Fitting an antibody to a helix-turn-helix protein

A lone tyrosine sits near the start of a helix in our target, a DNA-binding helix-turn-helix protein from the Terrabacteria group. The binder is an antibody Fv, whose VH and VL chains meet this tyrosine and the surface around it.

Target sequence: MDVRNKIKQIRLQSLLSQQDFAKQINVSFCTVNRWENGKAIPNYKALSNIKDFCKKRGIAFDVDIIHVEESK

Starting design: VH: EVQLVQSGAEVKKPGSSVKVSCKASGYTFTDYDLSWVRQAPGQGLEWMGVIYPEAGKANYAQKFQGRVTITADESTSTAYMELSSLRSEDTAVYYCARGGSDDWNLLPYWGQGTLVTVSS VL: NFMLTQPHSVSESPGKTVTISCTRSSGSIRKSYVQWYQQRPGSAPTTVIYEDDKRPSGVPDRFSGSIDSSSNSASLTISGLKTEDEADYYCQSIDVSLYGLVFGGGTKLTVL

Predicted starting complex, target first:
């Protein structure tokens, strides 16, 4: 499952519009729209904010689906 | 003003490794992803990977998986790209480039480039 | 997962208009934004178009970007060509499934 579909699933599970979801994770509506339409890939900070949003709501979000490896 | 200043040119033998540095200034280093892109002589741009410095996490292009390691040092605001098992086709200019505030697919800021020459 | 194909070179006279194409090999060109970079010899790339058709501050309005769904391509158009426009031009998009950037092969623009 690619990241755009995962973000959309999380938002729809939360019963939020793109605009309200964007407010919850501190980005613009246009940013959420870009992600869900596959126009852009969220940076890791944005993914961390989405992960925190999911944790507060008991929604599973596995960042390993984006192939991030620890390098430090 | 955002600046990315890279280490100087290097000459390496096949089979060795190279580590190129990229010192960032003019922004909060941990807030942005940083990519590495290379360019062989007379050839195009090739994306190698990206790092998120706060988490110390990197993602690599499949072509470079297993040979490249991208790291970051928050205390010096410096990212590093290490490429191992060098071959002549690794001769290239290596660039670091900073992504955007919400997503990293646009590279608005680039370092000056570091020429790495691999020859016997 | 997909390639972006550009002509190897294009040339045109000062004052004229040139168009550089960027064709996506699989999936729709509209699935992700296309950026365009200019690279002069010995210099790092600079952005001339982002998000298909937007210009960064400082880029002349004679640079424009467009998308053509029927040919599955993006285009960079430079009107009123000047000798300083002579450079290499790269298109760039994203592959969401690979979490990575894809660059076109580059086009050398000669202004004769």
């Amino acid at each position: 499952m690619d990241v755009r579909n995962k973000i959309k699933q999380i938002r729809l599970q939360s019963l939020l519009s793109q605009q309200d979801f964007a407010k919850q994770i501190n980005v613009s509506f246009c940013t959420v729209n870009r992600w869900e339409n596959g126009k852009a890939i969220p940076n890791y900070k944005a993914l961390s904010n989405i992960k925190d949003f999911c944790k507060k709501r008991g929604i599973a979000f596995d960042v390993d689906i984006i192939h991030v490896e620890e390098s430090k | 003003e955002v600046q990315l200043v890279q280490s100087g040119a290097e000459v390496k033998k096949p089979g060795s490794s190279v580590k190129v540095s990229c010192k960032a200034s003019g922004y909060t280093f941990t807030d942005y992803d940083l990519s590495w892109v290379r360019q062989a002589p007379g050839q195009g741009l090739e994306w190698m990977g990206v790092i998120y410095p706060e988490a110390g996490k990197a993602n690599y292009a499949q072509k470079f998986q297993g040979r490249v390691t991208i790291t970051a040092d928050e205390s010096t605001s410096t990212a590093y790209m290490e490429l191992s098992s060098l071959r002549s086709e690794d001769t290239a200019v290596y660039y670091c480039a900073r992504g955007g505030s919400d997503d990293w697919n646009l590279l608005p800021y680039w370092g000056q480039g570091t020429l790495v020459t691999v020859s016997s | 997962n997909f390639m972006l194909t550009q002509p190897h070179s294009v040339s045109e006279s000062p004052g004229k208009t040139v168009t550089i194409s960027c064709t996506r090999s699989s999936g729709s060109i509209r699935k992700s934004y296309v950026q365009w970079y200019q690279q002069r010899p010995g210099s790092a790339p600079t952005t001339v178009i982002y998000e298909d058709d937007k210009r960064p501050s400082g880029v002349p309005d004679r640079f424009s970007g467009s998308i053509d769904s029927s040919s599955n391509s993006a285009s960079l158009t430079i009107s009123g060509l000047k000798t300083e426009d002579e450079a290499d031009y790269y298109c760039q998009s994203i592959d969401v499934s690979l979490y990575g950037l894809v660059f076109g092969g580059g086009t050398k623009l000669t202004v004769l």

Every structure and binding effect here is computed, and none is measured. Antibody residues carry a VH or VL label and are numbered sequentially along each chain; unlabelled residues belong to the target. Each mutant is made from the current lead, initially the starting design.

Problem: What comes of combining VH Asp31 to Asn, VH Tyr52 to Met, VL Tyr99 to Glu and VL Gly100 to Ile?

Solution: The modelled interaction gets weaker. In the current lead, VH Asp31 forms a salt bridge with Lys45, VH Tyr52 rests against Tyr44 and Lys45, and VL Tyr99 covers Ile41, which VL Gly100 only grazes. The mutant cannot be placed reliably, and no single edit can be blamed.

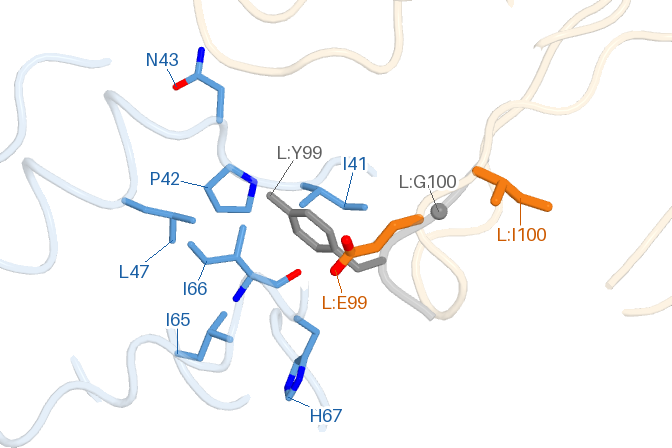
VL Tyr99 to Glu and VL Gly100 to Ile near Ile41 and Ile66, with old side chains gray, new ones orange and target residues blue. The close-ups each come from a single predicted structure, whose polar contacts are dashed; only those that persist from model to model count as bonds in the text.

Problem: How about VH Lys57 to His, VH Asp103 to His, VL Glu51 to Gln and VL Ile94 to Trp?

Solution: Predicted affinity is lower. VH Asp103 had paired with Arg34, and VL Ile94 lay against Ala40 and Ile41. Lost charge or added bulk could be responsible, but the new geometry is uncertain.

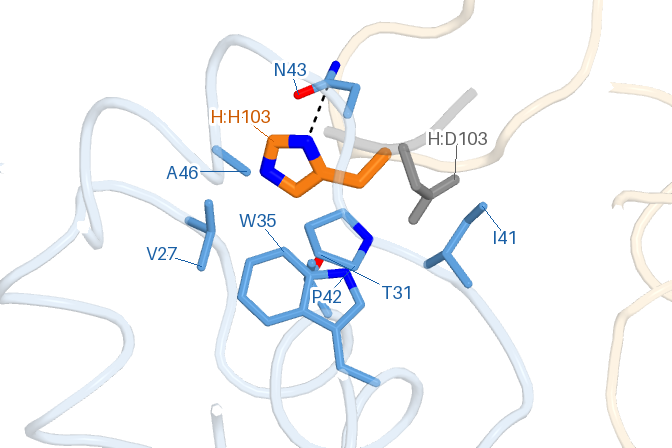
VH Asp103 to His, with Thr31, Trp35 and Pro42.

Problem: What does VL Tyr99 to Asp, in CDR-L3, do alone?

Solution: It is predicted to weaken binding. The tyrosine contacts Ile41 and Ile66 and hydrogen-bonds to the Pro42 backbone. No dependable pose emerges for aspartate, whose short, charged side chain probably suits this greasy patch poorly.

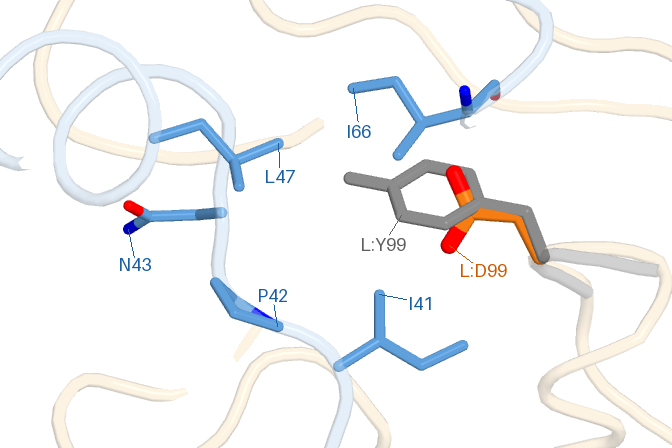
VL Tyr99 to Asp, overlaid on the earlier pose beside Ile41, Pro42 and Ile66.

Problem: What follows from VH Tyr52 to Trp, VL Tyr33 to Ser, VL Glu51 to Ala and VL Ile94 to Leu?

Solution: The set is computed to be unfavorable. It removes the VL Tyr33 ring from Arg34 and Lys39 and reshapes the side chains facing Tyr44 and Ile41. Packing may suffer, though the new contacts are unresolved.

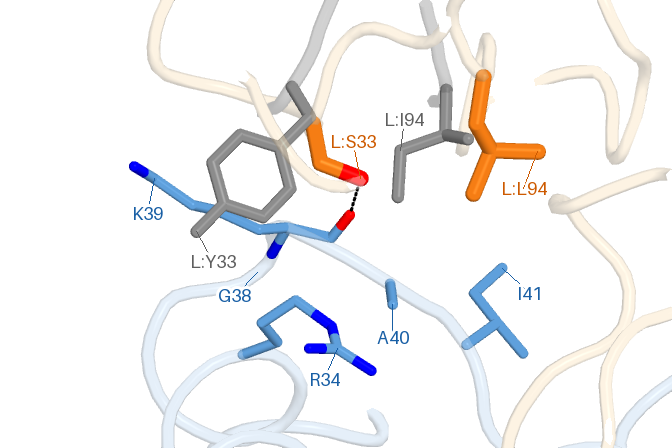
VL Ile94 to Leu and VL Tyr33 to Ser, near Arg34, Lys39 and Ile41.

Problem: How does VH Asp103 to Met, in CDR-H3, fare?

Solution: This edit is predicted to destabilize the complex. Methionine's placement is unclear, but a neutral side chain cannot keep aspartate's salt bridge to Arg34, which is the likely cost.

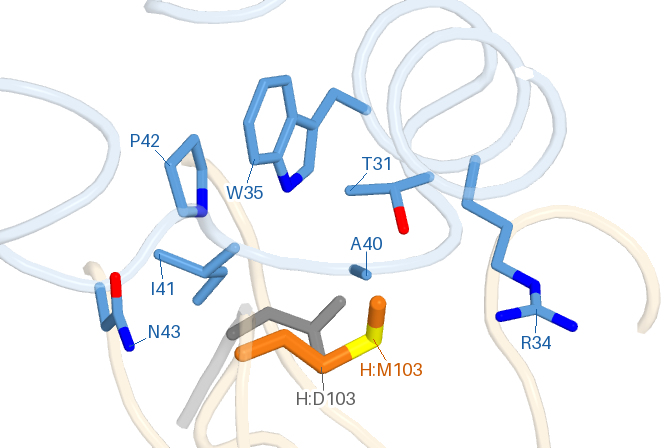
VH Asp103 to Met, with Arg34, Trp35 and Ala40.

Problem: What about its neighbor, with VH Asp102 to Pro?

Solution: The modelled interaction gets stronger, and this mutant becomes the current lead. Proline keeps the contacts with Val27 and Thr31 and the backbone hydrogen bond with Asn43, and it also reaches Trp35. Here that nonpolar packing seems to outweigh two lost hydrogen bonds, from the aspartate to Thr31 and from VH Ser101 to Asn43.

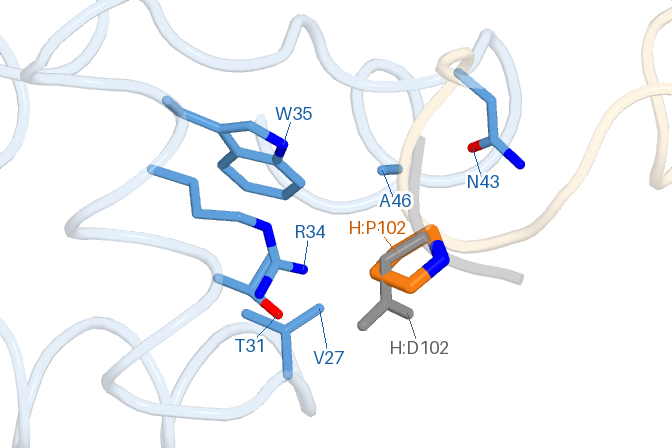
VH Asp102 to Pro, among Val27, Thr31, Trp35 and Asn43.

Problem: What happens with VH Asp33 to Phe, in CDR-H1?

Solution: Predicted affinity is far lower. Aspartate accepts a hydrogen bond from the Tyr44 backbone. Phenylalanine cannot replace that bond and may crowd the helix, although there is no trustworthy pose to confirm it.

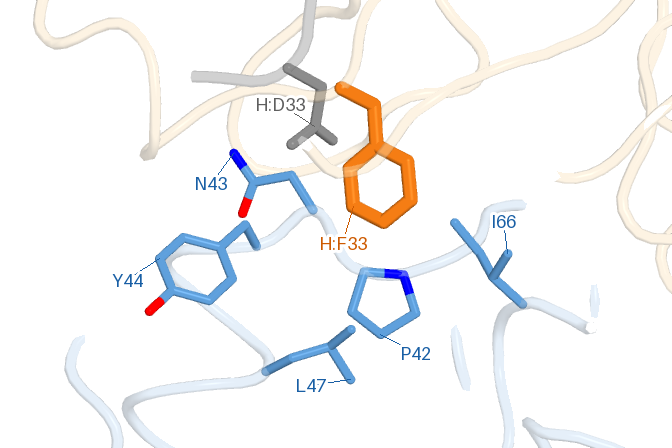
VH Asp33 to Phe, beside Asn43 and Tyr44.

Problem: What is the joint effect of VH Asp31 to Glu, VH Pro102 to Asp, VH Trp104 to Phe and VL Arg30 to Glu?

Solution: Together they are predicted to strengthen binding, and all four enter the current lead. VH Asp102 regains its hydrogen bond to Thr31, while VH Phe104 holds Ile41 and Asn43 as tryptophan did. VH Glu31 gives up the salt bridge to Lys45. VL Glu30 loses a backbone hydrogen bond to Lys39 but ends a close approach of two positive charges. Elsewhere, VH Asp33 and VH Val50 settle against Tyr44. Relief of repulsion may help, but the credit cannot be divided.

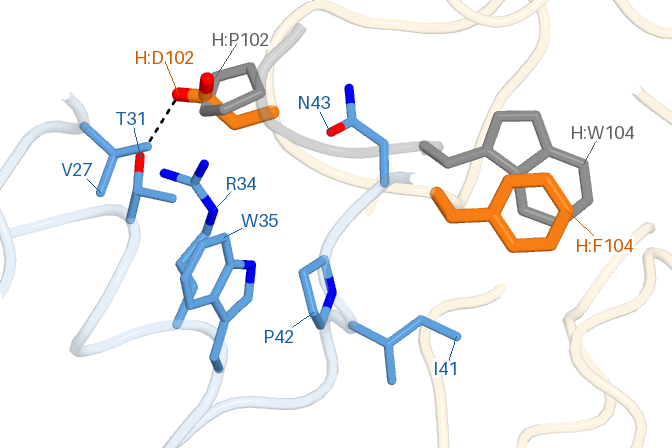
VH Pro102 to Asp and VH Trp104 to Phe, with Thr31, Ile41 and Asn43.

Problem: How do VH Tyr52 to His, VH Asp103 to Lys, VL Val96 to Ile and VL Tyr99 to Asp play out?

Solution: The modelled interaction gets much weaker, leaving no convincing arrangement. A positive charge replaces the acidic partner of Arg34, and the ring covering Ile41, Tyr44, Leu47 and Ile65 disappears. Both plausibly contribute.

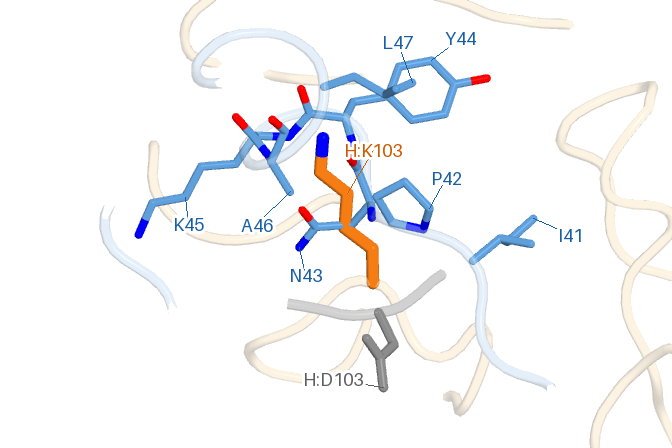
VH Asp103 to Lys, overlaid on the earlier pose with Ile41, Pro42 and Asn43.

Problem: What does VL Lys31 to Trp, in CDR-L1, do?

Solution: It is computed to be strongly unfavorable. Both residues make the same backbone hydrogen bond to Arg4, so the contacts do not explain the drop.

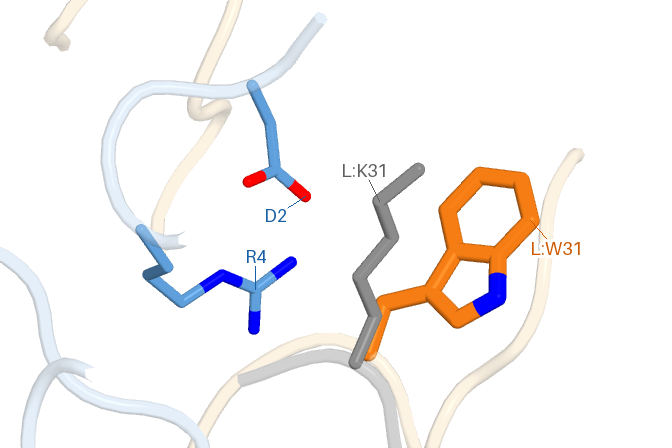
VL Lys31 to Trp, beside Asp2 and Arg4.

Problem: What does VL Lys31 to Asp do?

Solution: Predicted affinity is higher, and the edit joins the current lead. The backbone bond to Arg4 persists, and VH Lys57 gains contact with Ile66. A small acid may suit the positive charge of Arg4, though no salt bridge appears.

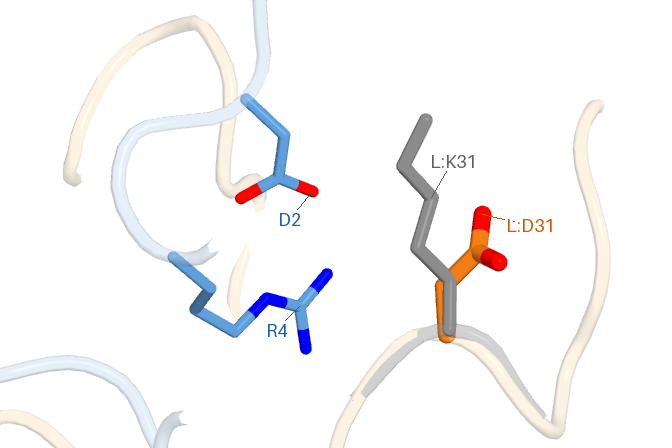
VL Lys31 to Asp, beside Asp2 and Arg4.

Problem: What results from VH Gly100 to Arg, VH Asp102 to Glu, VH Phe104 to Tyr and VL Asp31 to Ile?

Solution: The combination is predicted to destabilize the complex severely. All three VH positions made backbone hydrogen bonds with Ile41 or Asn43, and larger side chains might disrupt that close fit. The acid near Arg4 also goes. The mutant's structure is too uncertain to say more.

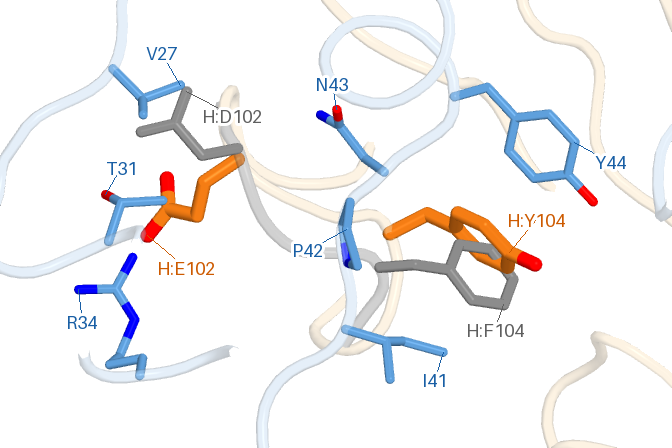
VH Asp102 to Glu and VH Phe104 to Tyr, overlaid on the earlier pose near Thr31, Ile41 and Asn43.

Problem: How does VH Asp102 to Pro behave in the current lead?

Solution: This time it is predicted to weaken binding greatly, so aspartate stays. Proline again reaches Trp35 and forfeits the hydrogen bond to Thr31, but the aspartate it replaces now also forms a salt bridge with Lys45. VH Ser101 loses its backbone bonds to Asn43 and Lys45 too. The same edit apparently has more to break here, and gains such as a bridge from VH Glu54 to Lys45 do not compensate.

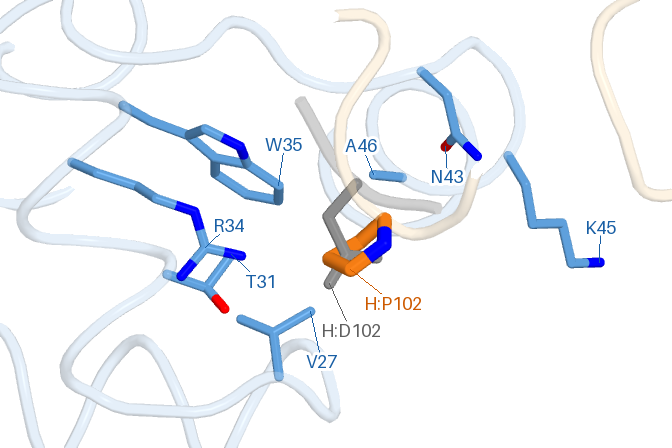
VH Asp102 to Pro, with Thr31, Trp35, Asn43 and Lys45.

Problem: What about VH Tyr52 to Gln, VH Asn59 to Leu, VL Asp52 to Tyr and VL Tyr99 to Leu?

Solution: Predicted affinity is much lower, with no clear binding mode. Three of the replaced residues touched Tyr44, VH Asn59 with a hydrogen bond, while VL Asp52 paired with Lys39. Several losses may add up.

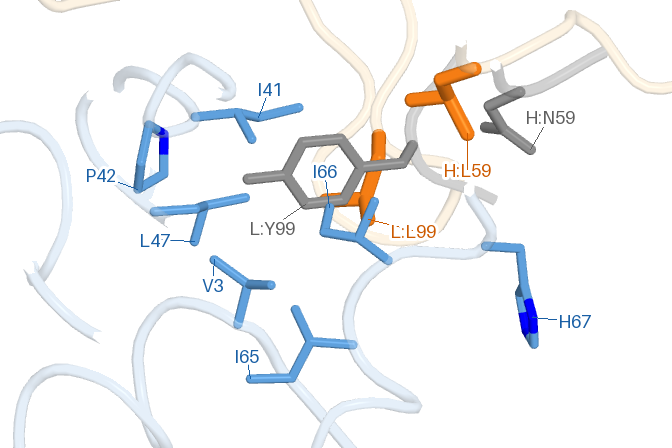
VL Tyr99 to Leu and VH Asn59 to Leu, near Ile41, Leu47 and Ile65.

Problem: What is the effect of VL Asp52 to Leu, in CDR-L2?

Solution: The modelled interaction gets weaker. The salt bridge to Lys39 vanishes and leucine finds no lasting partner, suggesting that the charge matters. Farther away, VH Ser101 and VH Asp102 lose their bonds to Lys45.

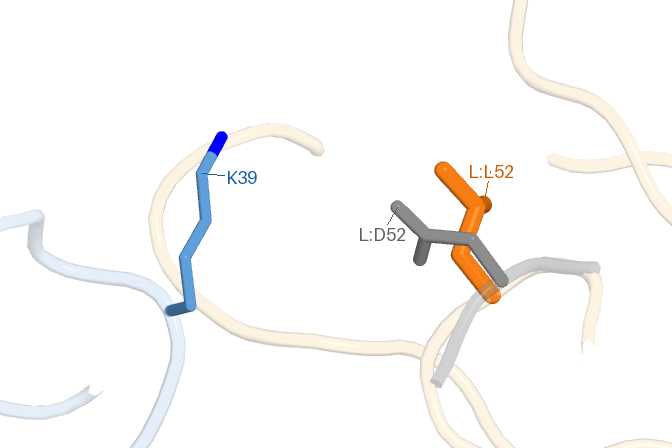
VL Asp52 to Leu, beside Lys39.

Problem: How does VL Tyr99 to Asn fare?

Solution: The swap is computed to be highly unfavorable. Tyrosine now spans Val3, Ile41, Tyr44, Leu47 and Ile65 while bonding to the Pro42 backbone. Asparagine cannot be positioned with confidence, but it is neutral, so the missing ring probably matters in the earlier acidic edits too.

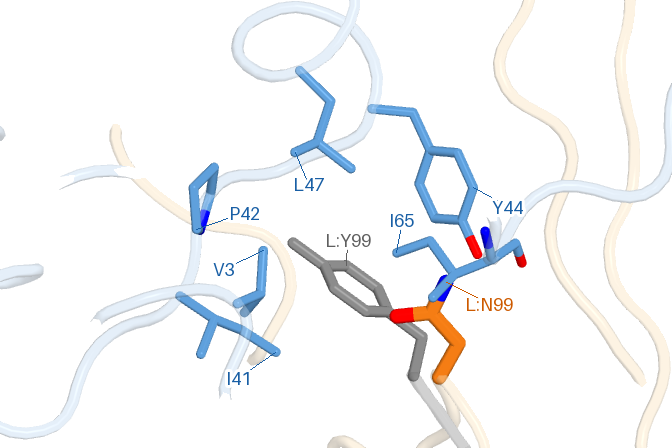
VL Tyr99 to Asn, overlaid on the earlier pose among Val3, Ile41, Leu47 and Ile65.

Problem: What comes of VH Asp33 to Ser, VH Ser101 to Asn, VH Asp102 to Phe and VL Tyr99 to Phe?

Solution: They are predicted to weaken binding sharply. The edits remove groups that bonded to Thr31, Lys45 and the backbones of Tyr44 and Pro42. That polar loss is a reasonable suspect, though the mutant has no well-defined pose.

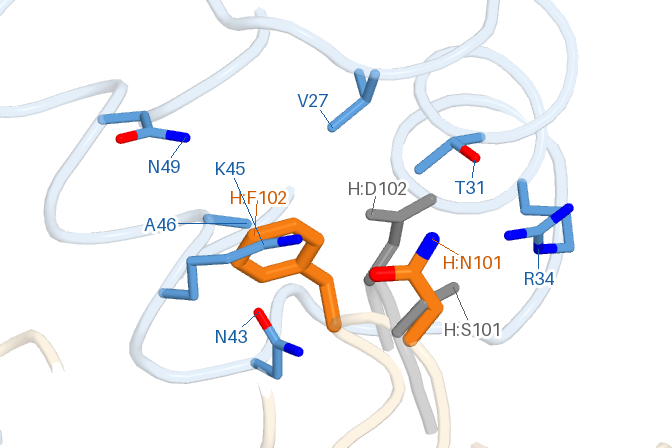
VH Asp102 to Phe and VH Ser101 to Asn, overlaid on the earlier pose near Thr31, Asn43 and Lys45.

Problem: What happens with VH Lys57 to Phe, in CDR-H2?

Solution: Predicted affinity is about the same, and the current lead stays. The side chain trades Ile66 for Ser48, and VH Asp33 and VH Tyr52 pick up contacts, with no evident net benefit.

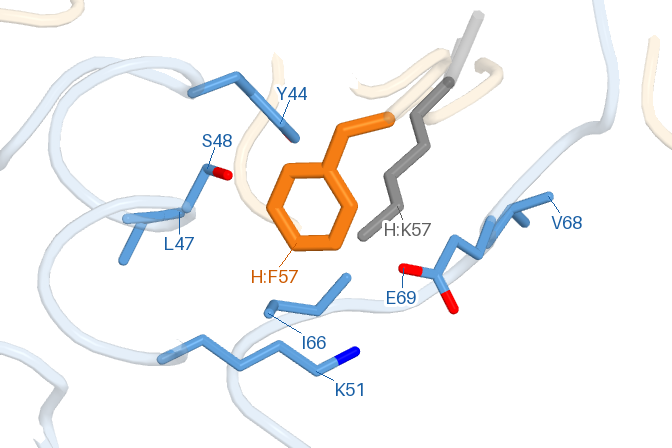
VH Lys57 to Phe, with Tyr44, Ser48 and Ile66.

The best design overall carries VH Asp31 to Glu, VH Trp104 to Phe, VL Arg30 to Glu and VL Lys31 to Asp. Its predicted affinity is far higher than that of the starting design, and its interface is modelled with moderate confidence.

Final design: VH: EVQLVQSGAEVKKPGSSVKVSCKASGYTFTEYDLSWVRQAPGQGLEWMGVIYPEAGKANYAQKFQGRVTITADESTSTAYMELSSLRSEDTAVYYCARGGSDDFNLLPYWGQGTLVTVSS VL: NFMLTQPHSVSESPGKTVTISCTRSSGSIEDSYVQWYQQRPGSAPTTVIYEDDKRPSGVPDRFSGSIDSSSNSASLTISGLKTEDEADYYCQSIDVSLYGLVFGGGTKLTVL

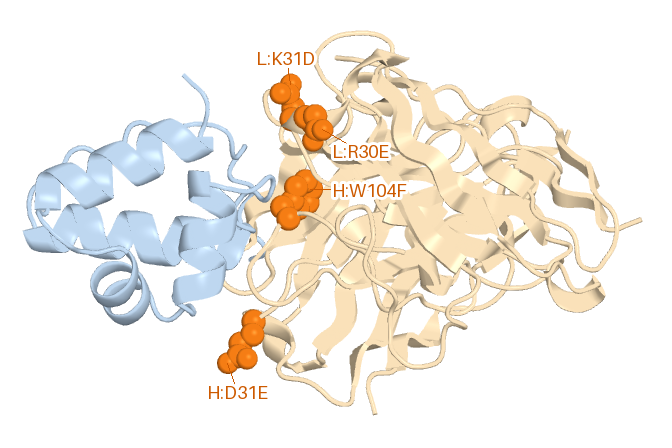
The final complex, with the target pale blue, the binder pale orange and side chains that differ from the start as orange spheres.

For this target, the predictions favor acids facing its basic residues: VH Asp103 at Arg34, VH Asp102 at Lys45, VL Glu30 and VL Asp52 at Lys39, and VL Asp31 near Arg4. They also favor a tyrosine at VL position 99, covering the hydrophobic patch around Ile41 while hydrogen-bonding to Pro42. In the preferred model, VH Asp33, VH Val50, VH Tyr52 and VH Asn59 surround Tyr44, and the CDR-H3 backbone bonds to Ile41 and Asn43, with the ring of VH Phe104 alongside.

The predictions disfavor small polar residues at VL position 99, bulky rings at VH position 33 or VL position 31, and loss of the acid at VH position 103 or VL position 52. Proline at VH position 102 depends on its surroundings: once aspartate there also engages Lys45, the predictions favor keeping the acid.